# Side chains at the interface of a minibinder and a PilZ domain protein

The starting design was a 73-residue minibinder, set against the strands and loops of a PilZ domain-containing protein from Clostridia.

The target sequence: MFFNSKKTKAKKENEARLKRINNFEVRYVTTRDPNQYGESIIGKGCVINILNNQFIIQSDSNVIFTHSIESLQCSELMSQNGIILSYTDDKTGEYVEVIAYYKYHRK

The starting binder: NIIEAMFDFKSASEKERFISSLRENGVPFEILKEYKVRVILSFEGKGAFEKAKDIMYKLFPGREDKLALINSQ

Here is the predicted structure of the unmutated complex.
Amino acid sequence: MFFNSKKTKAKKENEARLKRINNFEVRYVTTRDPNQYGESIIGKGCVINILNNQFIIQSDSNVIFTHSIESLQCSELMSQNGIILSYTDDKTGEYVEVIAYYKYHRK
Amino acid sequence: NIIEAMFDFKSASEKERFISSLRENGVPFEILKEYKVRVILSFEGKGAFEKAKDIMYKLFPGREDKLALINSQ
């Protein structure tokens, strides 16, 4: 049981980045298609919450995005005004990606 | 160390122009995955990545939200 791997370190760093944006307000949630330029808005006026190991983005009564923080990948935009959230569905192999743009990100 | 980054473009032509500019400027990289308007590149070292970032911003100003770090080791 000595599993001190690069995967474990990356997983912990990823979880830390996700926890850092807990309770952030999100102006837009979008999707991008890497084979066609453009962004589609799938949510406006959302909030990020981490509850019971789930990363949740919701607008009032609507859950826009949810996934376990343990297997959720994240990459911050170089603009520093948002974050890309992605995962591959273990059963279907489907790649899912959303971009959350913060309402305010100054720290 | 290895840096992996995602670059999004408005067209396949812009993507090819960016890749050509990296080669013209001697920036070492590997293509990890290529789509019509996205490329995921791998760089050995922060210096190579910074050069690629500068080229991207020079060619396509104001597109900082079209570039993201995926992995940096």
């Amino acid at each position: 049981m000595f599993f001190n791997s690069k995967k474990t370190k990356a997983k912990k760093e990823n979880e830390a980045r996700l926890k850092r944006i807990n309770n952030f307000e999100v102006r837009y949630v979008t999707t991008r298609d890497p084979n066609q330029y453009g962004e589609s808005i799938i949510g406006k006026g959302c909030v990020i919450n981490i509850l019971n190991n789930q990363f949740i983005i919701q607008s009032d009564s609507n859950v826009i995005f949810t996934h376990s923080i343990e297997s959720l990948q994240c990459s911050e935009l170089m603009s520093q005004n948002g974050i890309i959230l992605s995962y591959t569905d273990d059963k279907t192999g489907e790649y899912v990606e959303v971009i959350a743009y913060y309402k305010y990100h100054r720290k | 160390n290895i840096i992996e980054a995602m670059f999004d473009f408005k067209s396949a032509s812009e993507k090819e122009r960016f890749i050509s500019s990296l080669r013209e400027n001697g920036v070492p990289f590997e293509i990890l995955k290529e789509y019509k308007v996205r490329v995921i590149l791998s760089f050995e070292g922060k210096g190579a990545f910074e050069k690629a970032k500068d080229i991207m911003y020079k060619l396509f100003p104001g597109r900082e939200d079209k570039l993201a770090l995926i992995n940096s080791q």

Nothing was measured in a lab: every structure and every effect was a computed prediction.

On one side, binder residues 35 to 38 lay along the target loop around Pro34 and Asn35. Nearby, binder Asp8 and Arg38 formed salt bridges with target Arg32 and Glu97, respectively. On the other side, binder residues 64 to 69 followed the target from Ser79 back to Ser75, mixing backbone hydrogen bonds with nonpolar contacts. This was the first baseline.

## Met6 to Ala, Leu69 to Phe

The first mutant, with alanine in place of Met6 and phenylalanine in place of Leu69, ranked far lower. The original strand residues had rested against target Ile84 and Met78, respectively, and the mutant could not be placed reliably. Shrinking one side chain while enlarging the other may have spoiled the fit.

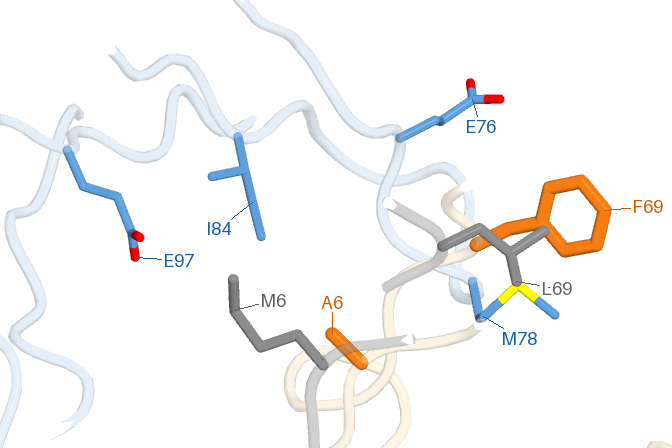
Binder Ala6 and Phe69 near target Glu76, Met78, Ile84 and Glu97, with old side chains gray, new ones orange and target residues blue. Throughout, dashed lines are the polar contacts of just the one model drawn; the discussion ignores those that don't recur across predictions.

## Val37 to Arg, Leu69 to Tyr

Arginine in place of Val37, with tyrosine in place of Leu69, was predicted to be harmful. Binder Val37 had nestled against target Pro34, Asn35 and Gln36, and binder Leu69 against target Met78. Both replacements were larger and more polar, but without a dependable pose the cause stayed uncertain.

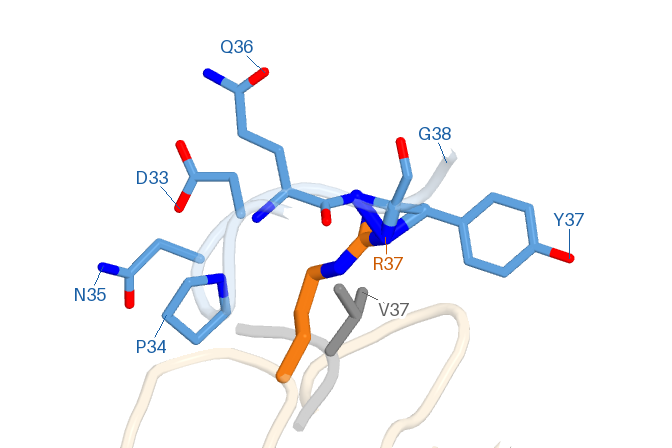
Arginine in place of binder Val37, beside the target loop from Asp33 to Gly38.

## Tyr57 to Phe

Phenylalanine in place of Tyr57 ranked higher and became the baseline. Either ring, projecting from the binder's second helix, only grazed target Met78, so the contacts did not explain the gain. Removing the hydroxyl may have suited nonpolar surroundings.

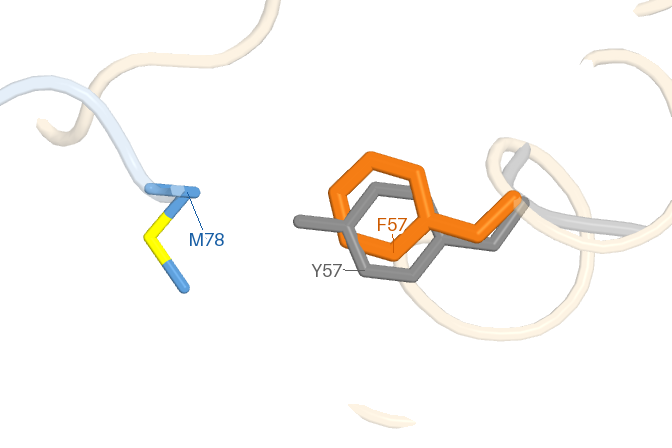
Phenylalanine in place of binder Tyr57, near target Met78.

## Ile3 to Val, Lys66 to His

Valine in place of Ile3 and histidine in place of Lys66 were together expected to enhance affinity, and both were kept. Binder position 3 had no lasting contact either way. In its loop, binder Lys66 had paired with target Glu39 but sat close to the target's positive Arg32. Histidine gave up the salt bridge and only brushed Arg32, while binder Asp65 gained contact with target Leu77 and hydrogen bonds to Ser79 and Asn81. A mostly neutral histidine may have eased repulsion, though neither substitution was tested alone.

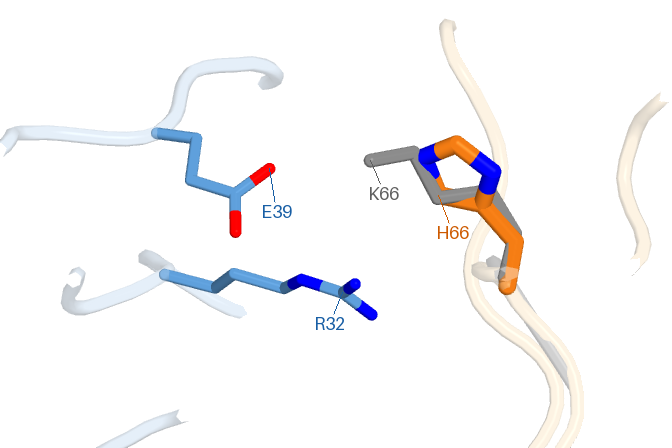
Histidine in place of binder Lys66, with target Arg32 and Glu39.

## Ala68 to Phe, Leu69 to Met

With phenylalanine in place of Ala68 and methionine in place of Leu69, the next mutant ranked far lower. On the binder's fourth strand, the new ring reached target Ile84 as well as Leu77, and methionine preserved leucine's contacts. However, binder Asp65 lost its hydrogen bond to target Asn81. Added bulk may have displaced the neighboring loop.

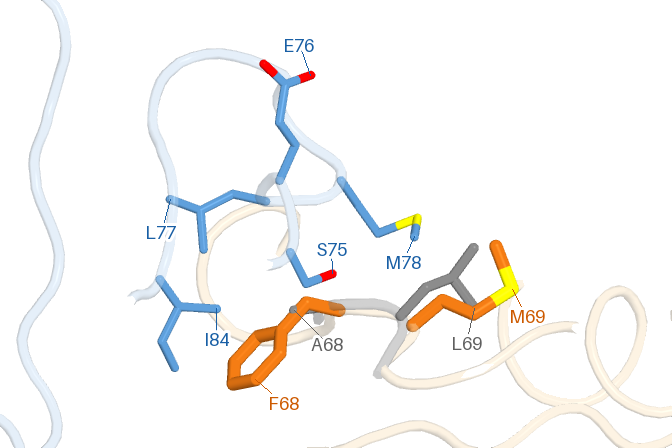
Binder Phe68 and Met69, with target Ser75 through Met78 and Ile84.

## Lys36 to Ile, Leu69 to Thr

Isoleucine in place of Lys36 and threonine in place of Leu69 were predicted to be harmless but no improvement, so the baseline stayed. Binder Ile36 still held target Asn35 and added a backbone hydrogen bond with Pro34. Binder Thr69 kept the bond to target Ser75 but let go of Met78. Either both effects were small or they canceled.

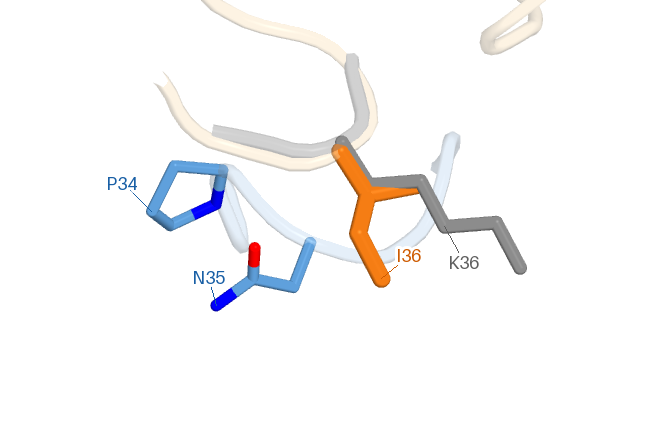
Isoleucine in place of binder Lys36, beside target Pro34 and Asn35.

## Ala68 to Arg

Arginine in place of Ala68 was expected to reduce affinity sharply. The alanine's methyl group had sat against target Leu77, and with arginine no credible pose emerged. A long, charged side chain probably could not fit this nonpolar spot, which agreed with the earlier mutant carrying phenylalanine here.

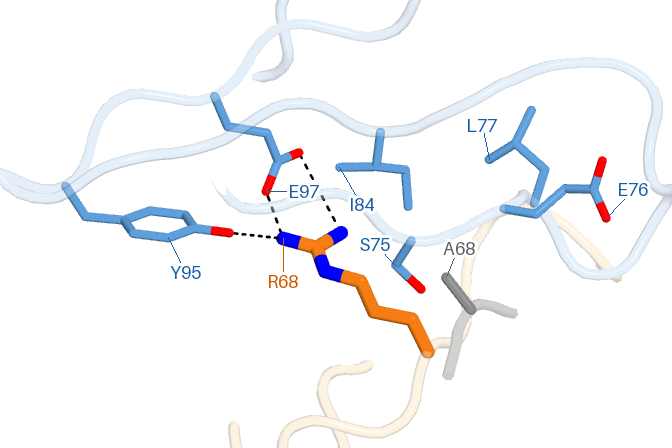
Arginine in place of binder Ala68, near target Leu77, Ile84, Tyr95 and Glu97.

## Tyr35 to Arg, Phe57 to Leu

Arginine in place of Tyr35, paired with leucine in place of Phe57, ranked lower. Binder Arg35 still lay against target Pro34 and Asn35, and binder Met6 regained contact with target Ile84. But Leu57 fell short of target Met78, against which the baseline's Phe57 had by now settled. The loss of either aromatic ring could have been responsible.

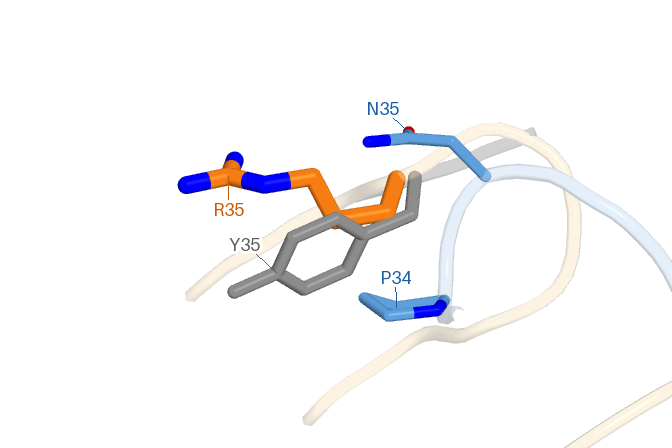
Arginine in place of binder Tyr35, with target Pro34 and Asn35.

## Tyr35 to Leu, Leu69 to Lys

Leucine in place of Tyr35 and lysine in place of Leu69 were predicted to be harmful. Binder Leu35 touched target Pro34 but no longer Asn35, which also lost its hydrogen bond to the backbone of binder Lys36. Binder Lys69 merely skimmed target Ser75, Glu76 and Met78. Both sides of the interface seemed to loosen.

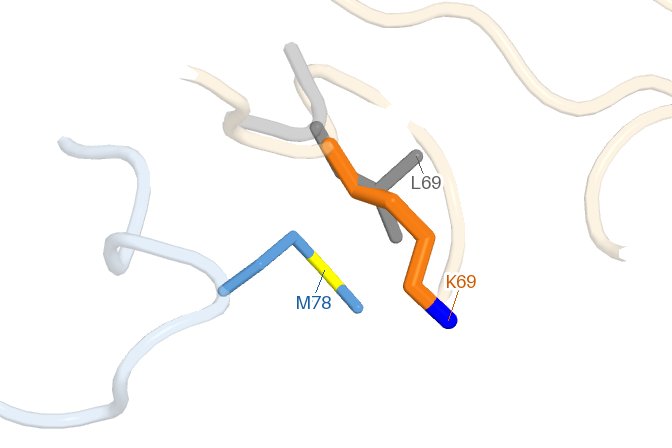
Lysine in place of binder Leu69, near target Met78.

## Arg38 to Phe

Putting phenylalanine in place of Arg38 sent the design far down the ranking. From the binder's third strand, arginine had leaned on target Pro34 and paired with Glu97. The mutant had no reliable pose, plausibly because an uncharged ring could not replace that salt bridge.

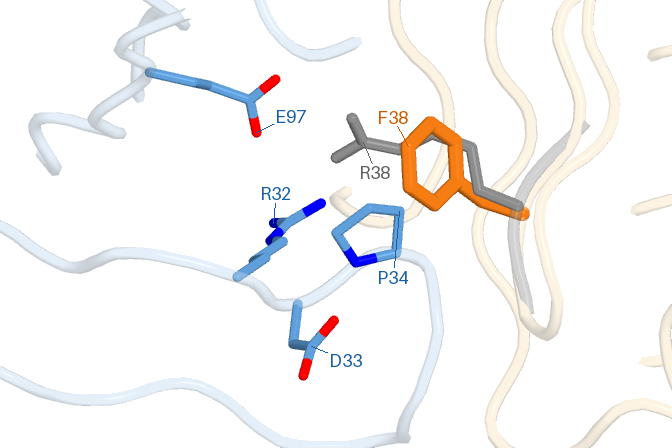
Phenylalanine in place of binder Arg38, overlaid on the baseline pose with target Arg32, Asp33, Pro34 and Glu97.

## Lys10 to Arg, Lys36 to Arg

Arginine in place of both Lys10 and Lys36 left the ranking about level, and the baseline was retained. Binder Arg10 met target Tyr37 as lysine had. Binder Arg36 stayed on target Asn35 and added a backbone bond with Pro34. Isoleucine had done the same, suggesting that the backbone mattered more than the side chain at position 36.

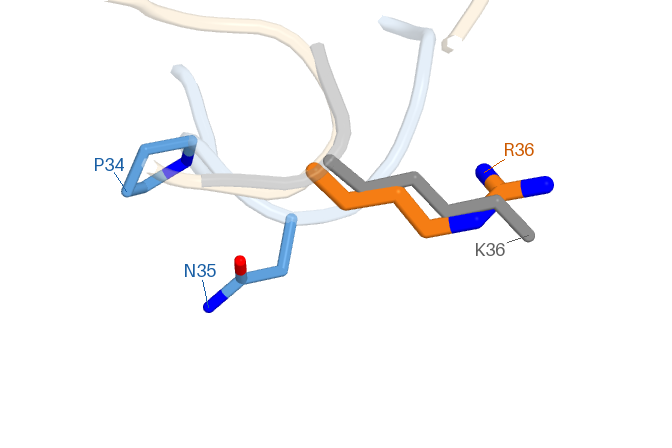
Arginine in place of binder Lys36, with target Pro34 and Asn35.

## Glu64 to Tyr, Leu69 to Phe

Tyrosine in place of Glu64, with phenylalanine in place of Leu69, was expected to reduce affinity. Binder Tyr64 kept the backbone bond with target Ser79 but lost that with Met78. Binder Phe69 added a backbone bond with target Glu76, and binder Ala68 reached target Ser75. These gains along the strand may have been outweighed by the loss in the loop.

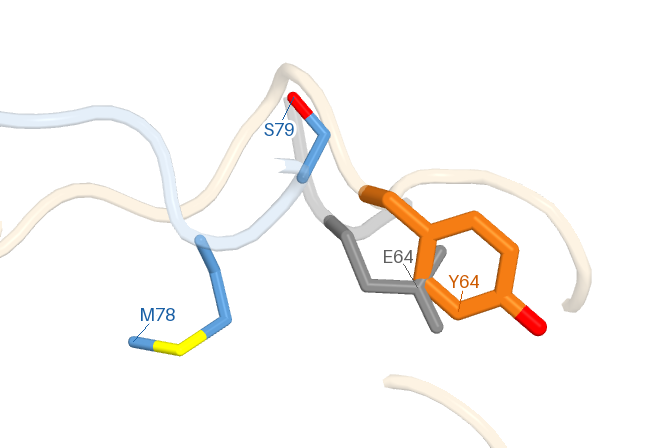
Tyrosine in place of binder Glu64, beside target Met78 and Ser79.

## Arg38 to Val

Valine in place of Arg38 was predicted to be very harmful, and no convincing pose remained. Valine generally suits strands, but it had neither the reach nor the charge to pair with target Glu97. A small side chain had now fared like a bulky one, pointing to the missing salt bridge more than to crowding.

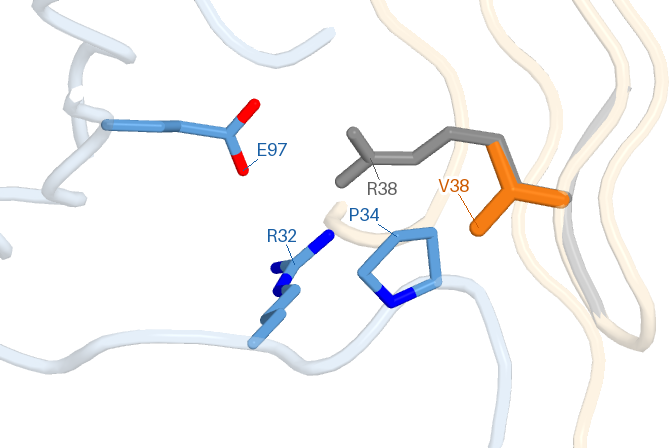
Valine in place of binder Arg38, overlaid on the baseline pose with target Arg32, Pro34 and Glu97.

## Leu67 to Tyr, Leu69 to Val

The mutant with tyrosine in place of Leu67 and valine in place of Leu69 ranked far lower. Binder Tyr67 preserved the contacts with target Met78, while binder Val69 lost Met78 and moved its backbone bond from target Ser75 to Glu76. Binder Glu64 and Asp65 also lost their holds on target Met78 and Leu77, respectively. New contacts, from binder Phe7 to target Met78 and binder Asp65 to target Tyr101, apparently did not compensate.

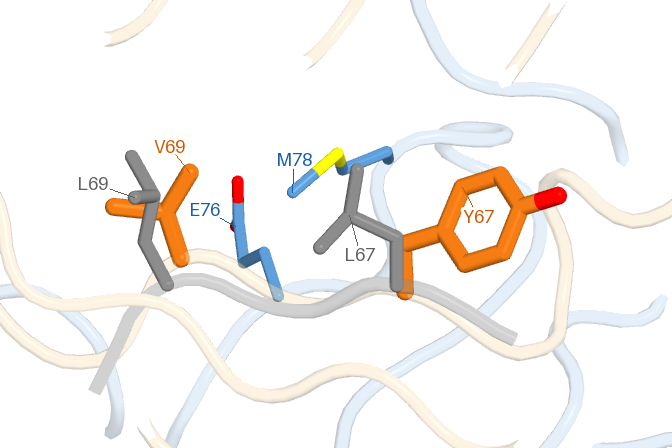
Binder Tyr67 and Val69, with target Glu76 and Met78.

## Met6 to Glu, Leu69 to Lys

Glutamate in place of Met6 and lysine in place of Leu69 were expected to reduce affinity greatly. Binder Met6 had lightly touched target Ile84, Tyr95 and Glu97, whereas glutamate brought a like charge close to Glu97. Binder Lys69 lost contact with target Met78, and binder Asp65 its bond to target Asn81. Repulsion and poorer packing may both have contributed.

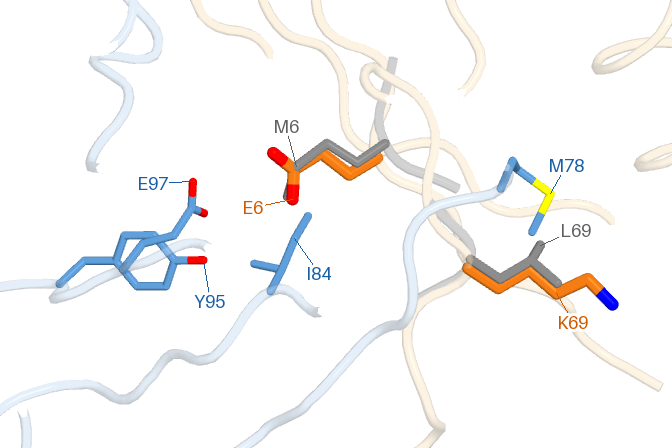
Binder Glu6 and Lys69, with target Met78, Ile84, Tyr95 and Glu97.

## Met6 to Ile, Lys10 to Arg

Isoleucine in place of Met6 and arginine in place of Lys10 were predicted to be helpful, and both entered the baseline. Binder Ile6 only grazed target Ser75 and Ile84, while binder Arg10 stayed on target Tyr37. Other changes lay further along the binder: Ala68 met target Ser75, Leu69 switched its backbone bond from target Ser75 to Glu76, and Asn71 reached target Arg17. Since Arg10 had appeared in a neutral mutant, branched isoleucine may have helped reseat the strands, but it was never tested alone.

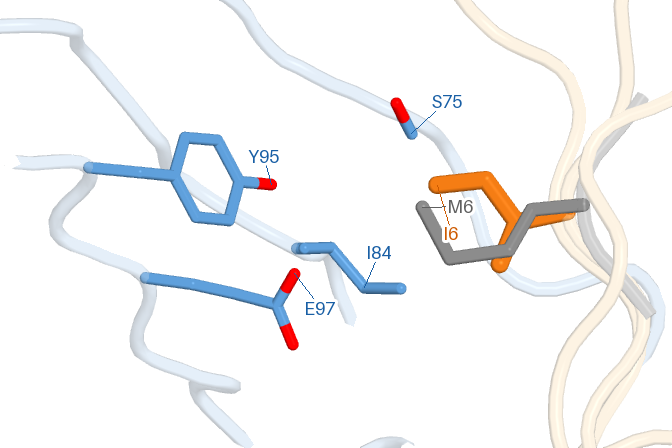
Isoleucine in place of binder Met6, near target Ser75, Ile84, Tyr95 and Glu97.

## Arg38 to Met, Glu64 to Phe

Methionine in place of Arg38, with phenylalanine in place of Glu64, ranked far lower and yielded no trustworthy pose. Methionine offered length without the charge to pair with target Glu97, consistent with the other losses at position 38. Replacing binder Glu64, whose backbone had bonded to target Met78 and Ser79, may have added to the cost.

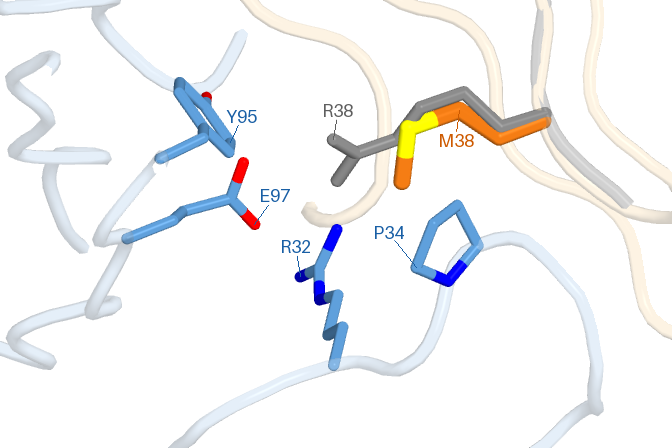
Methionine in place of binder Arg38, overlaid on the baseline pose with target Arg32, Pro34, Tyr95 and Glu97.

## What this target wants from a binder

The best design carried Val3, Ile6, Arg10, Phe57 and His66. It ranked far higher than the start, with a confidently predicted interface.

Its sequence: NIVEAIFDFRSASEKERFISSLRENGVPFEILKEYKVRVILSFEGKGAFEKAKDIMFKLFPGREDHLALINSQ

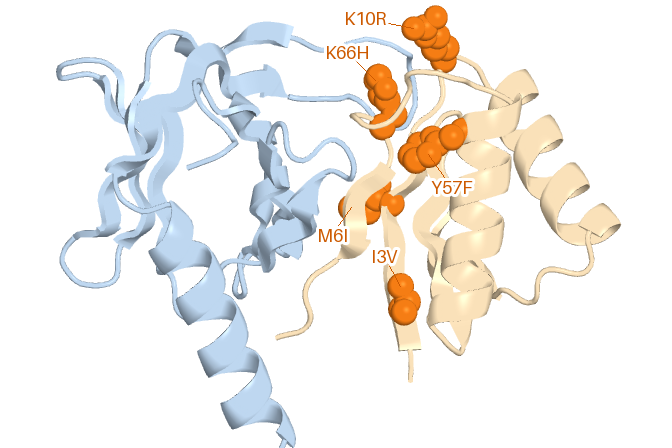
The whole final complex, with the target pale blue, the binder pale orange and side chains that differ from the start as orange spheres.

Around the target's Pro34 loop, the predictions favored arginine at binder position 38, paired with target Glu97. The best design also kept Tyr35 and Val37 against that loop and Asp8 opposite target Arg32, while position 36 accepted quite different side chains.

Along the target's strand, they favored backbone pairing, with a small Ala68 facing target Leu77 and leucines at binder positions 67 and 69 against target Met78. Position 69 was never changed alone, and threonine was tolerated there in one pairing. Binder Glu64 and Asp65 held the target's Ser79 loop, while binder Asn71 and Gln73 extended the hydrogen bonding toward target Cys74 and Leu72.

At the margins, the predictions favored phenylalanine at binder position 57 and, within paired substitutions, isoleucine at 6 and histidine at 66. They argued most clearly against removing Arg38 or enlarging Ala68, and more tentatively against an acid at 6, aromatic rings at 64, 67 or 69, and lysine at 69.